User: How can a small helical protein grip a surface that mixes greasy side chains with charges of both signs? The target is a MarR family DNA-binding transcriptional regulator from Alphaproteobacteria.

Target sequence: MARIRAVDRRLFLLIEIAARRLNRDADARLKAEAGVTSAQAAVLFLLARRGERRMGEIGDTLSLNPPAVTGLVSRMEALGLVRKTASKTDGRSAVVSLTEKGRALGDAADISLRGLNTELETRLGEDDSDTLHRVLTRLATEA

Starting 64-residue minibinder: MTEEEYREALRSASRDYQRRYEEVEASGLGGEEARRRKEEIFDDLFMSMLAINAEYNQSQRAAQ

Model: Initially, the binder's second helix lays F46, M47 and L50 against target F45, while its acidic E40, D43 and D44 pair with target R50. All structures and outcomes here are model predictions, not experimental results. Each mutant is built on the running best and compared with it.

User: Does A51V/A54F enhance binding?

Model: Yes, predicted binding is enhanced, making this the running best. Both larger side chains keep their old contacts, with V51 adding target A39 and F54 adding target T37. Extra buried surface may help, though neither swap is tested alone.

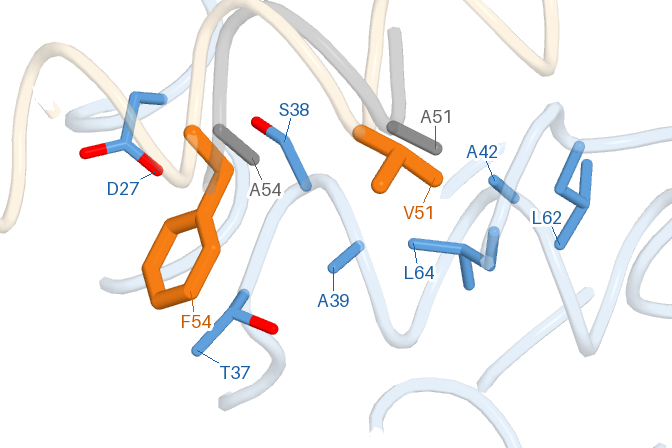
A51V/A54F near target T37, A39 and L64, with old side chains gray, new ones orange and target residues blue. In every panel, a dashed line is a polar contact in that particular model; a bond that most other predictions lack is treated as absent in the text.

User: Is V51A/E55I/Q58E expected to keep, gain or lose binding?

Model: It is likely to gain binding, and becomes the running best. Binder E55 only grazes target L64, whereas I55 rests on target A39 and L64, plausibly a better match for those nonpolar groups. Binder position 51 gives up target L62, and E58 brushes target R75.

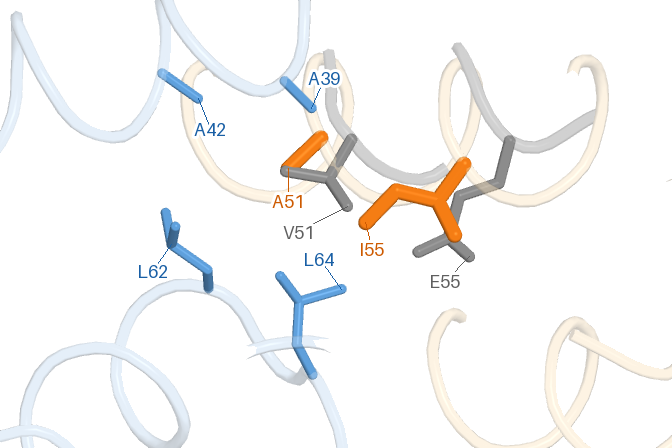
V51A/E55I beside target A39, L62 and L64.

User: Does S48A/F54H/I55E make a better or worse binder?

Model: A worse one, by prediction, so it is dropped. Binder A48 cannot hydrogen-bond to the backbone of target L62 as serine does, and H54 loses target D27. Binder E55 trades nonpolar packing for a salt bridge with target R75, perhaps a poor exchange.

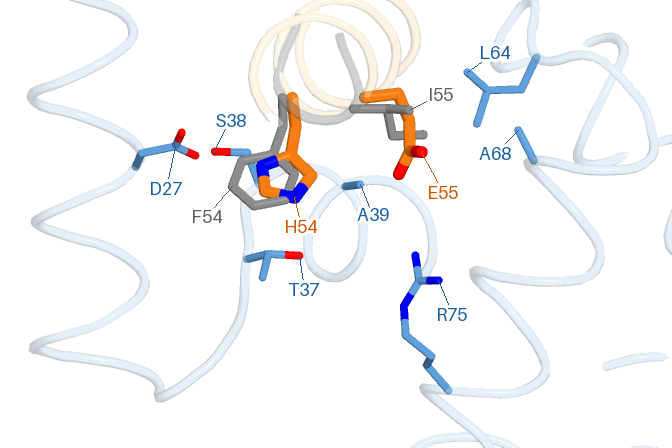
F54H/I55E near target D27, A39, L64 and R75.

User: Is binding enhanced by E40D/L50M/I55T?

Model: No, predicted binding is greatly diminished, and the running best stands. The shorter D40 loses its salt bridge to target R50, as does binder D43. Binder M50 exchanges target A42 for L113, and polar T55 scarcely reaches target L64. Any of these could contribute.

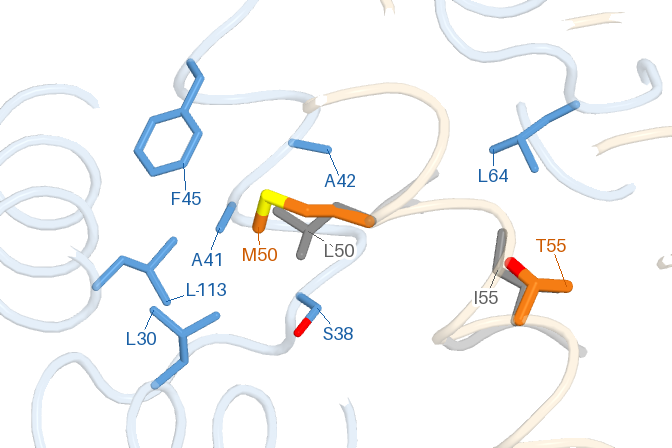
L50M/I55T among target A42, F45, L64 and L113.

User: Should S48A/N57R keep, gain or lose binding?

Model: It is likely to gain, and both swaps carry forward. Binder R57 forms a salt bridge with target D27, where asparagine has no stable partner. That charge pair may outweigh the hydrogen bond lost at binder position 48, whose alanine still touches target L62.

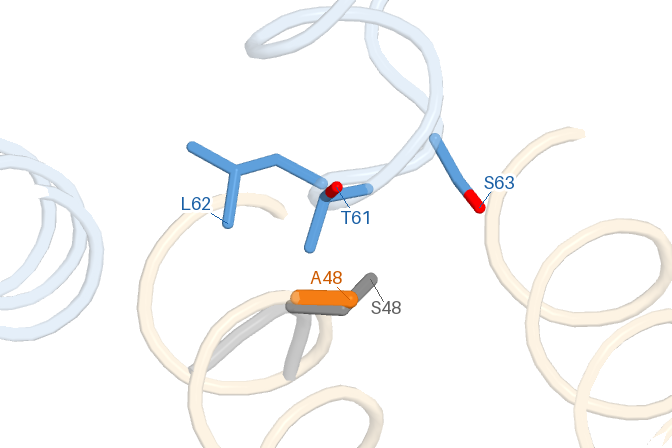
S48A beside target T61, L62 and S63.

User: Is the binder better or worse with A13Q/A48I?

Model: Far worse in the model, so neither swap stays. The binder shifts: position 48 moves from target L62 to L46, R49 and R50. Binder Q13, in the first helix, hydrogen-bonds to target R50, while binder E40 loses that arginine. Branched isoleucine may not fit the original arrangement.

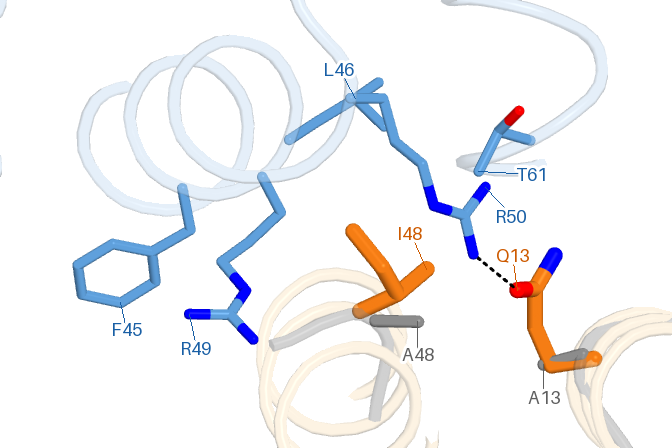
A13Q/A48I near target L46, R49 and R50, with the old binder overlaid on the new pose.

User: Does S12L/D43W/A51L strengthen binding?

Model: No, predicted binding falls sharply, and the mutant is discarded. Binder W43 lies against target F45 and R49 but forfeits aspartate's salt bridges to target R49 and R50. Binder L51 adds contacts, yet I55 loses target A39, suggesting crowding. Binder L12 has no lasting partner.

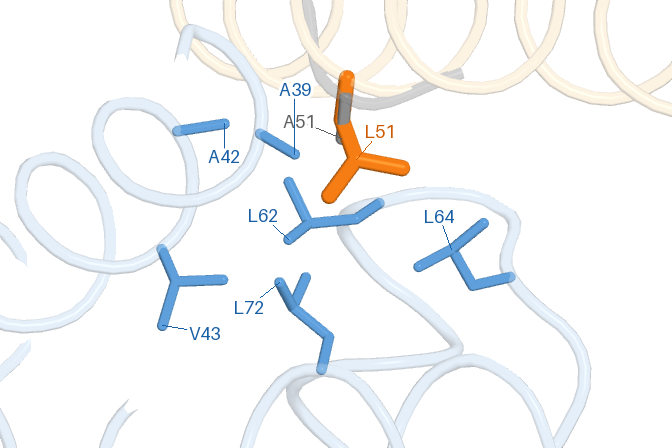
A51L among target A39, A42, L62 and L64.

User: Would F46N/N53I/I55E keep, gain or lose binding?

Model: It is likely to lose heavily, so the running best holds. Binder position 46 lets go of target F45, and position 55 of target L64, while position 53 still skims target N23. Replacing two greasy contacts with polar side chains is a plausible cause.

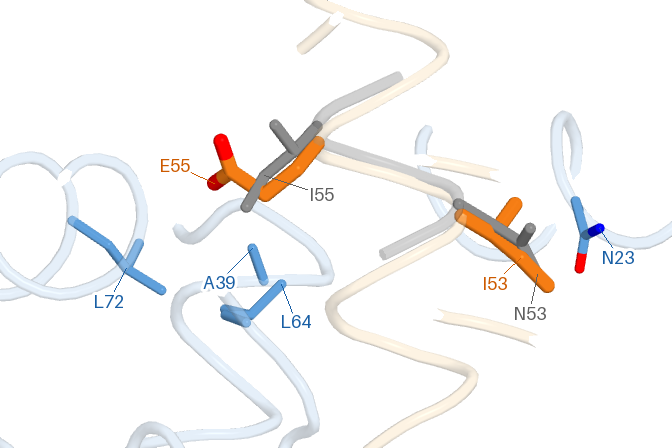
N53I/I55E near target N23, A39 and L64.

User: Does D16G/D43N/R57Y give a better or worse binder?

Model: A worse one is predicted, and it is set aside. Neutral N43 loses the salt bridges to target R49 and R50, and Y57 the one to target D27, suggesting that charge pairing matters. Glycine might also loosen the binder's first helix.

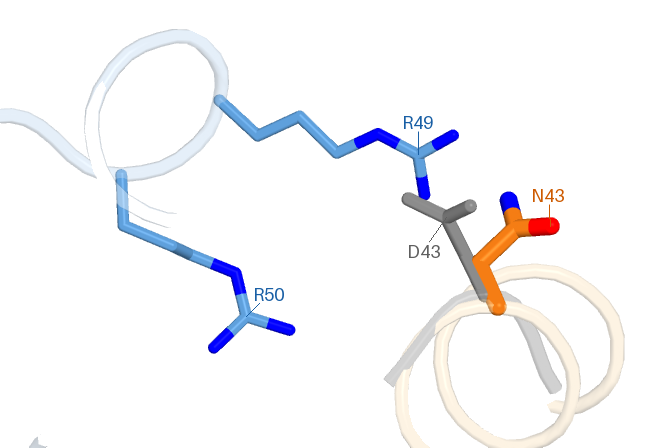
D43N beside target R49 and R50.

User: Is binding enhanced by F42L/N53Q/F54N?

Model: Yes, modelled binding is enhanced, giving a new running best. Binder N54 gives up the ring's contacts with target D27 and T37 but hydrogen-bonds to the backbone of target A39, which may repay the lost packing. Binder L42 and Q53 only graze the target, though their contributions cannot be excluded.

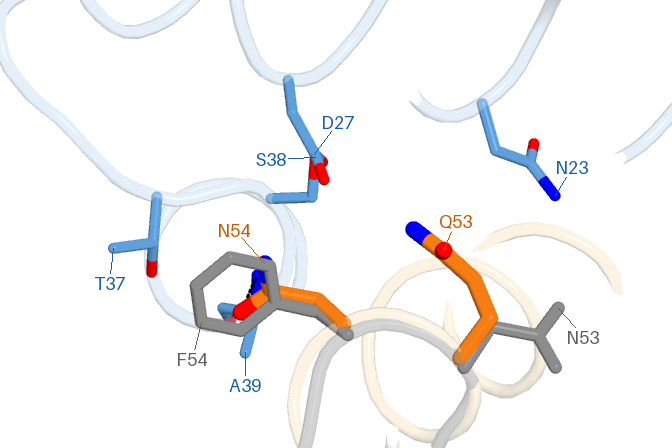
N53Q/F54N near target N23, S38 and A39.

User: Is Y17Q/Q18K likely to keep, gain or lose binding?

Model: Likely to keep it, leaving the running best unchanged. Binder Q17 meets target T141 as tyrosine does, so the ring seems dispensable. Binder position 18 remains at the fringe of the target's tail.

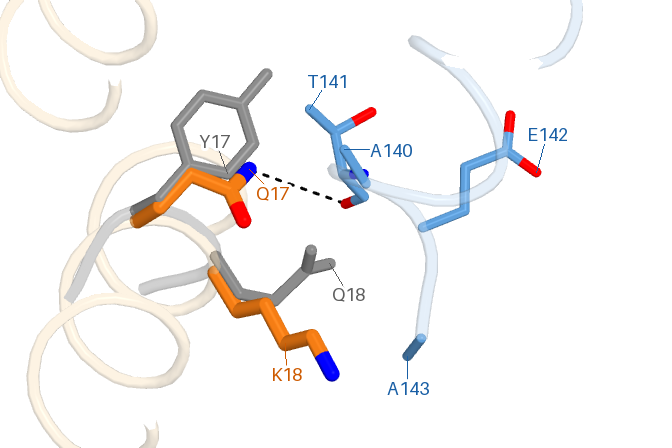
Y17Q/Q18K beside target T141, E142 and A143.

User: Does Y21K/M47L/Q53N make the binder better or worse?

Model: Neither; it is predicted to stay comparable and is not adopted. Binder K21 gains a hydrogen bond to the backbone of target T141, L47 adds target A42, and N53 still brushes target N23. The added contacts bring no evident net benefit.

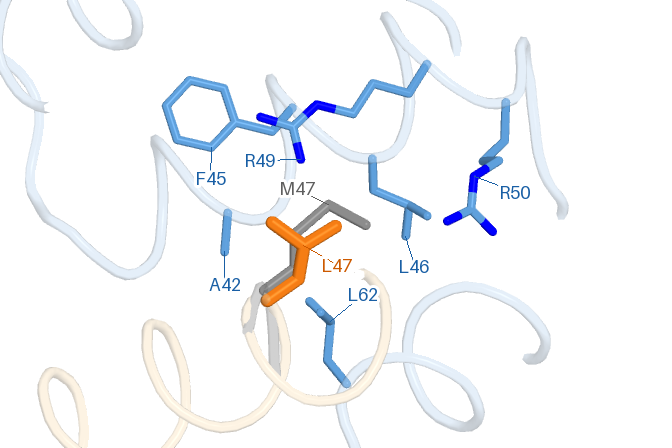
M47L among target A42, F45 and L46.

User: Does D16S/A51F/N54Y enhance binding?

Model: No, computed binding is much diminished, so nothing carries forward. Binder F51 reaches as far as target L72, while binder I55 loses target L64, again suggesting crowding. Binder Y54 sacrifices the hydrogen bond to target A39, and S16 loses only faint contacts.

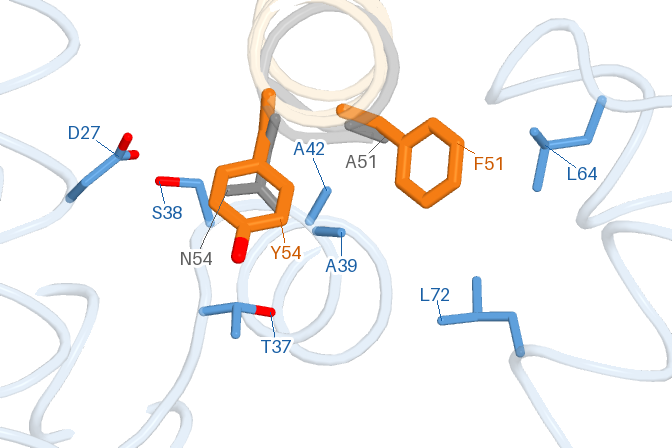
A51F/N54Y near target D27, A39, L64 and L72.

User: Should A9L/S12E keep, gain or lose binding?

Model: It is likely to lose a great deal, and is dropped. In the binder's first helix, position 9 grazes target S63 before and after, while position 12 loses a similarly faint touch. These contacts do not explain the drop.

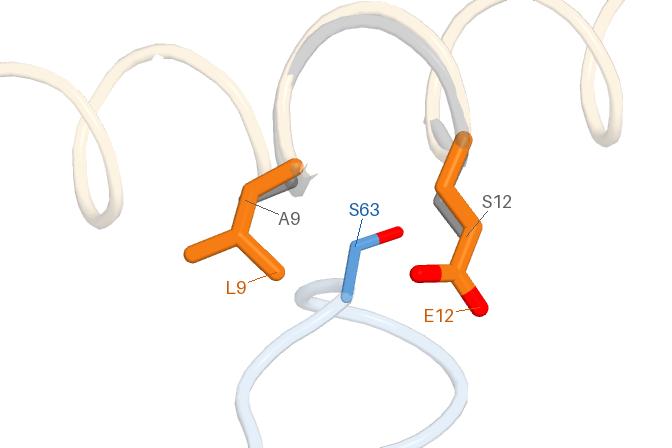
A9L/S12E beside target S63.

User: Is E5L/Q18R a better or worse binder?

Model: Neither; the prediction is comparable, and the running best stays. Binder position 5 skims target N65 either way, and R18 loses only marginal contact with the target's tail, consistent with peripheral roles.

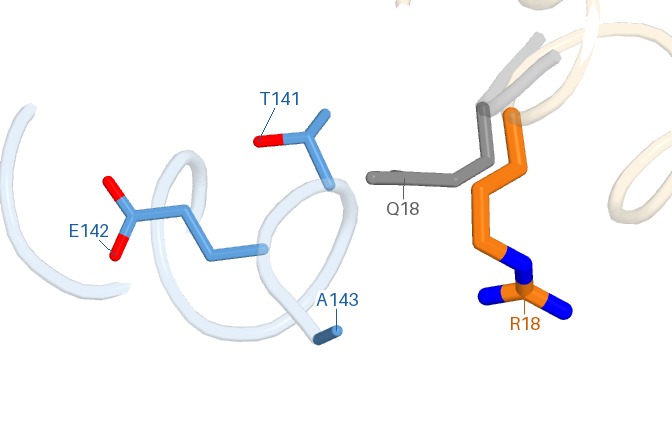
Q18R near target T141, E142 and A143.

User: Is binding improved by L42F/N54A/R57N?

Model: No, predicted binding is diminished, so these reversions are not kept. Binder A54 loses the hydrogen bond to target A39, N57 the salt bridge to target D27, and F42 a light touch on target T141. The polar losses seem the likelier cause.

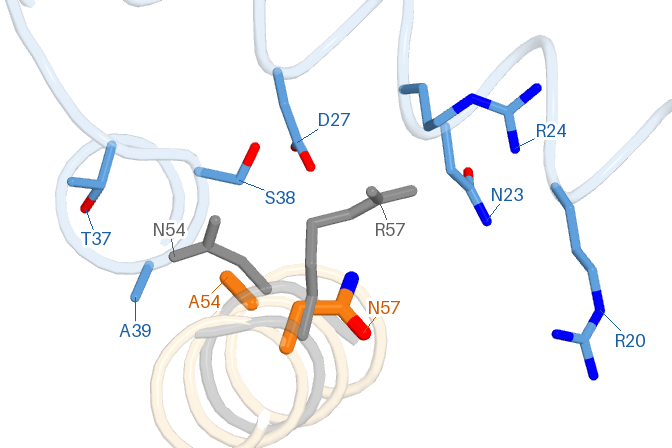
N54A/R57N near target D27, S38 and A39.

User: Would M47L/R61A keep, gain or lose binding?

Model: It is likely to keep it, without replacing the running best. Binder L47 covers target F45 and L46 as the similarly greasy methionine does, and binder position 61 has no persistent contact either way.

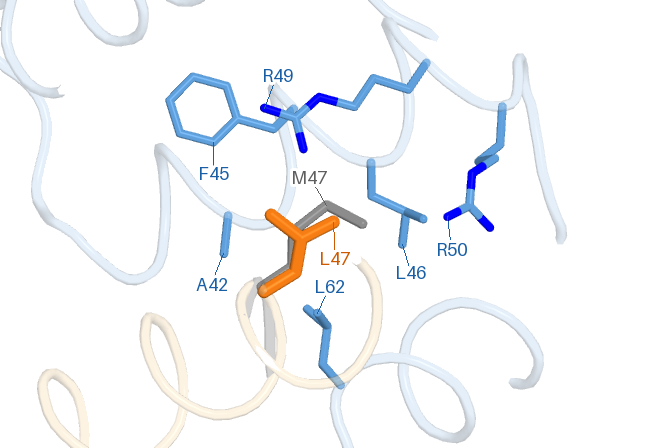
M47L beside target F45 and L46.

User: Which design is best overall, and what does this target want?

Model: The best carries F42L/S48A/N53Q/A54N/E55I/N57R/Q58E and is predicted to bind far better than the start, with a confidently modelled interface.

Its sequence: MTEEEYREALRSASRDYQRRYEEVEASGLGGEEARRRKEEILDDLFMAMLAIQNIYRESQRAAQ

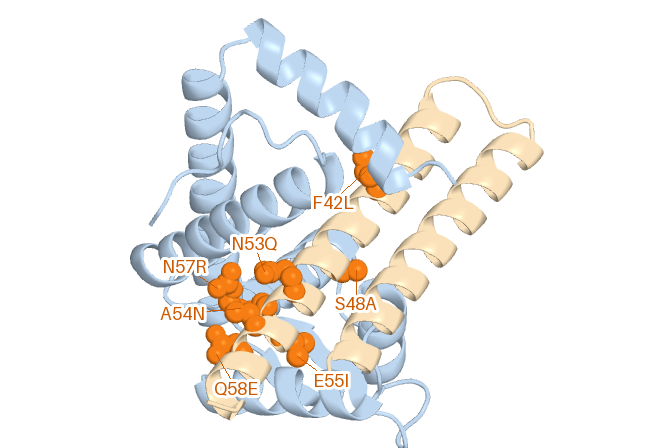
The whole final complex, with the target pale blue, the binder pale orange and side chains that differ from the start as orange spheres.

The predictions favor a second helix with a greasy middle and charged ends. Acidic binder residues 40, 43 and 44 meet the target's R49 and R50 patch, while binder R57 pairs with target D27. Between them, the favored binder has methionine or leucine at 47 and leucine at 50 against target F45, isoleucine at 55 against target A39 and L64, and asparagine at 54 bonding to the backbone of target A39.

They also favor small side chains at binder positions 48 and 51, and disfavor large ones there, loss of the charge at 43, or a polar residue at 55. Because the swaps come in groups, each positional preference remains an inference.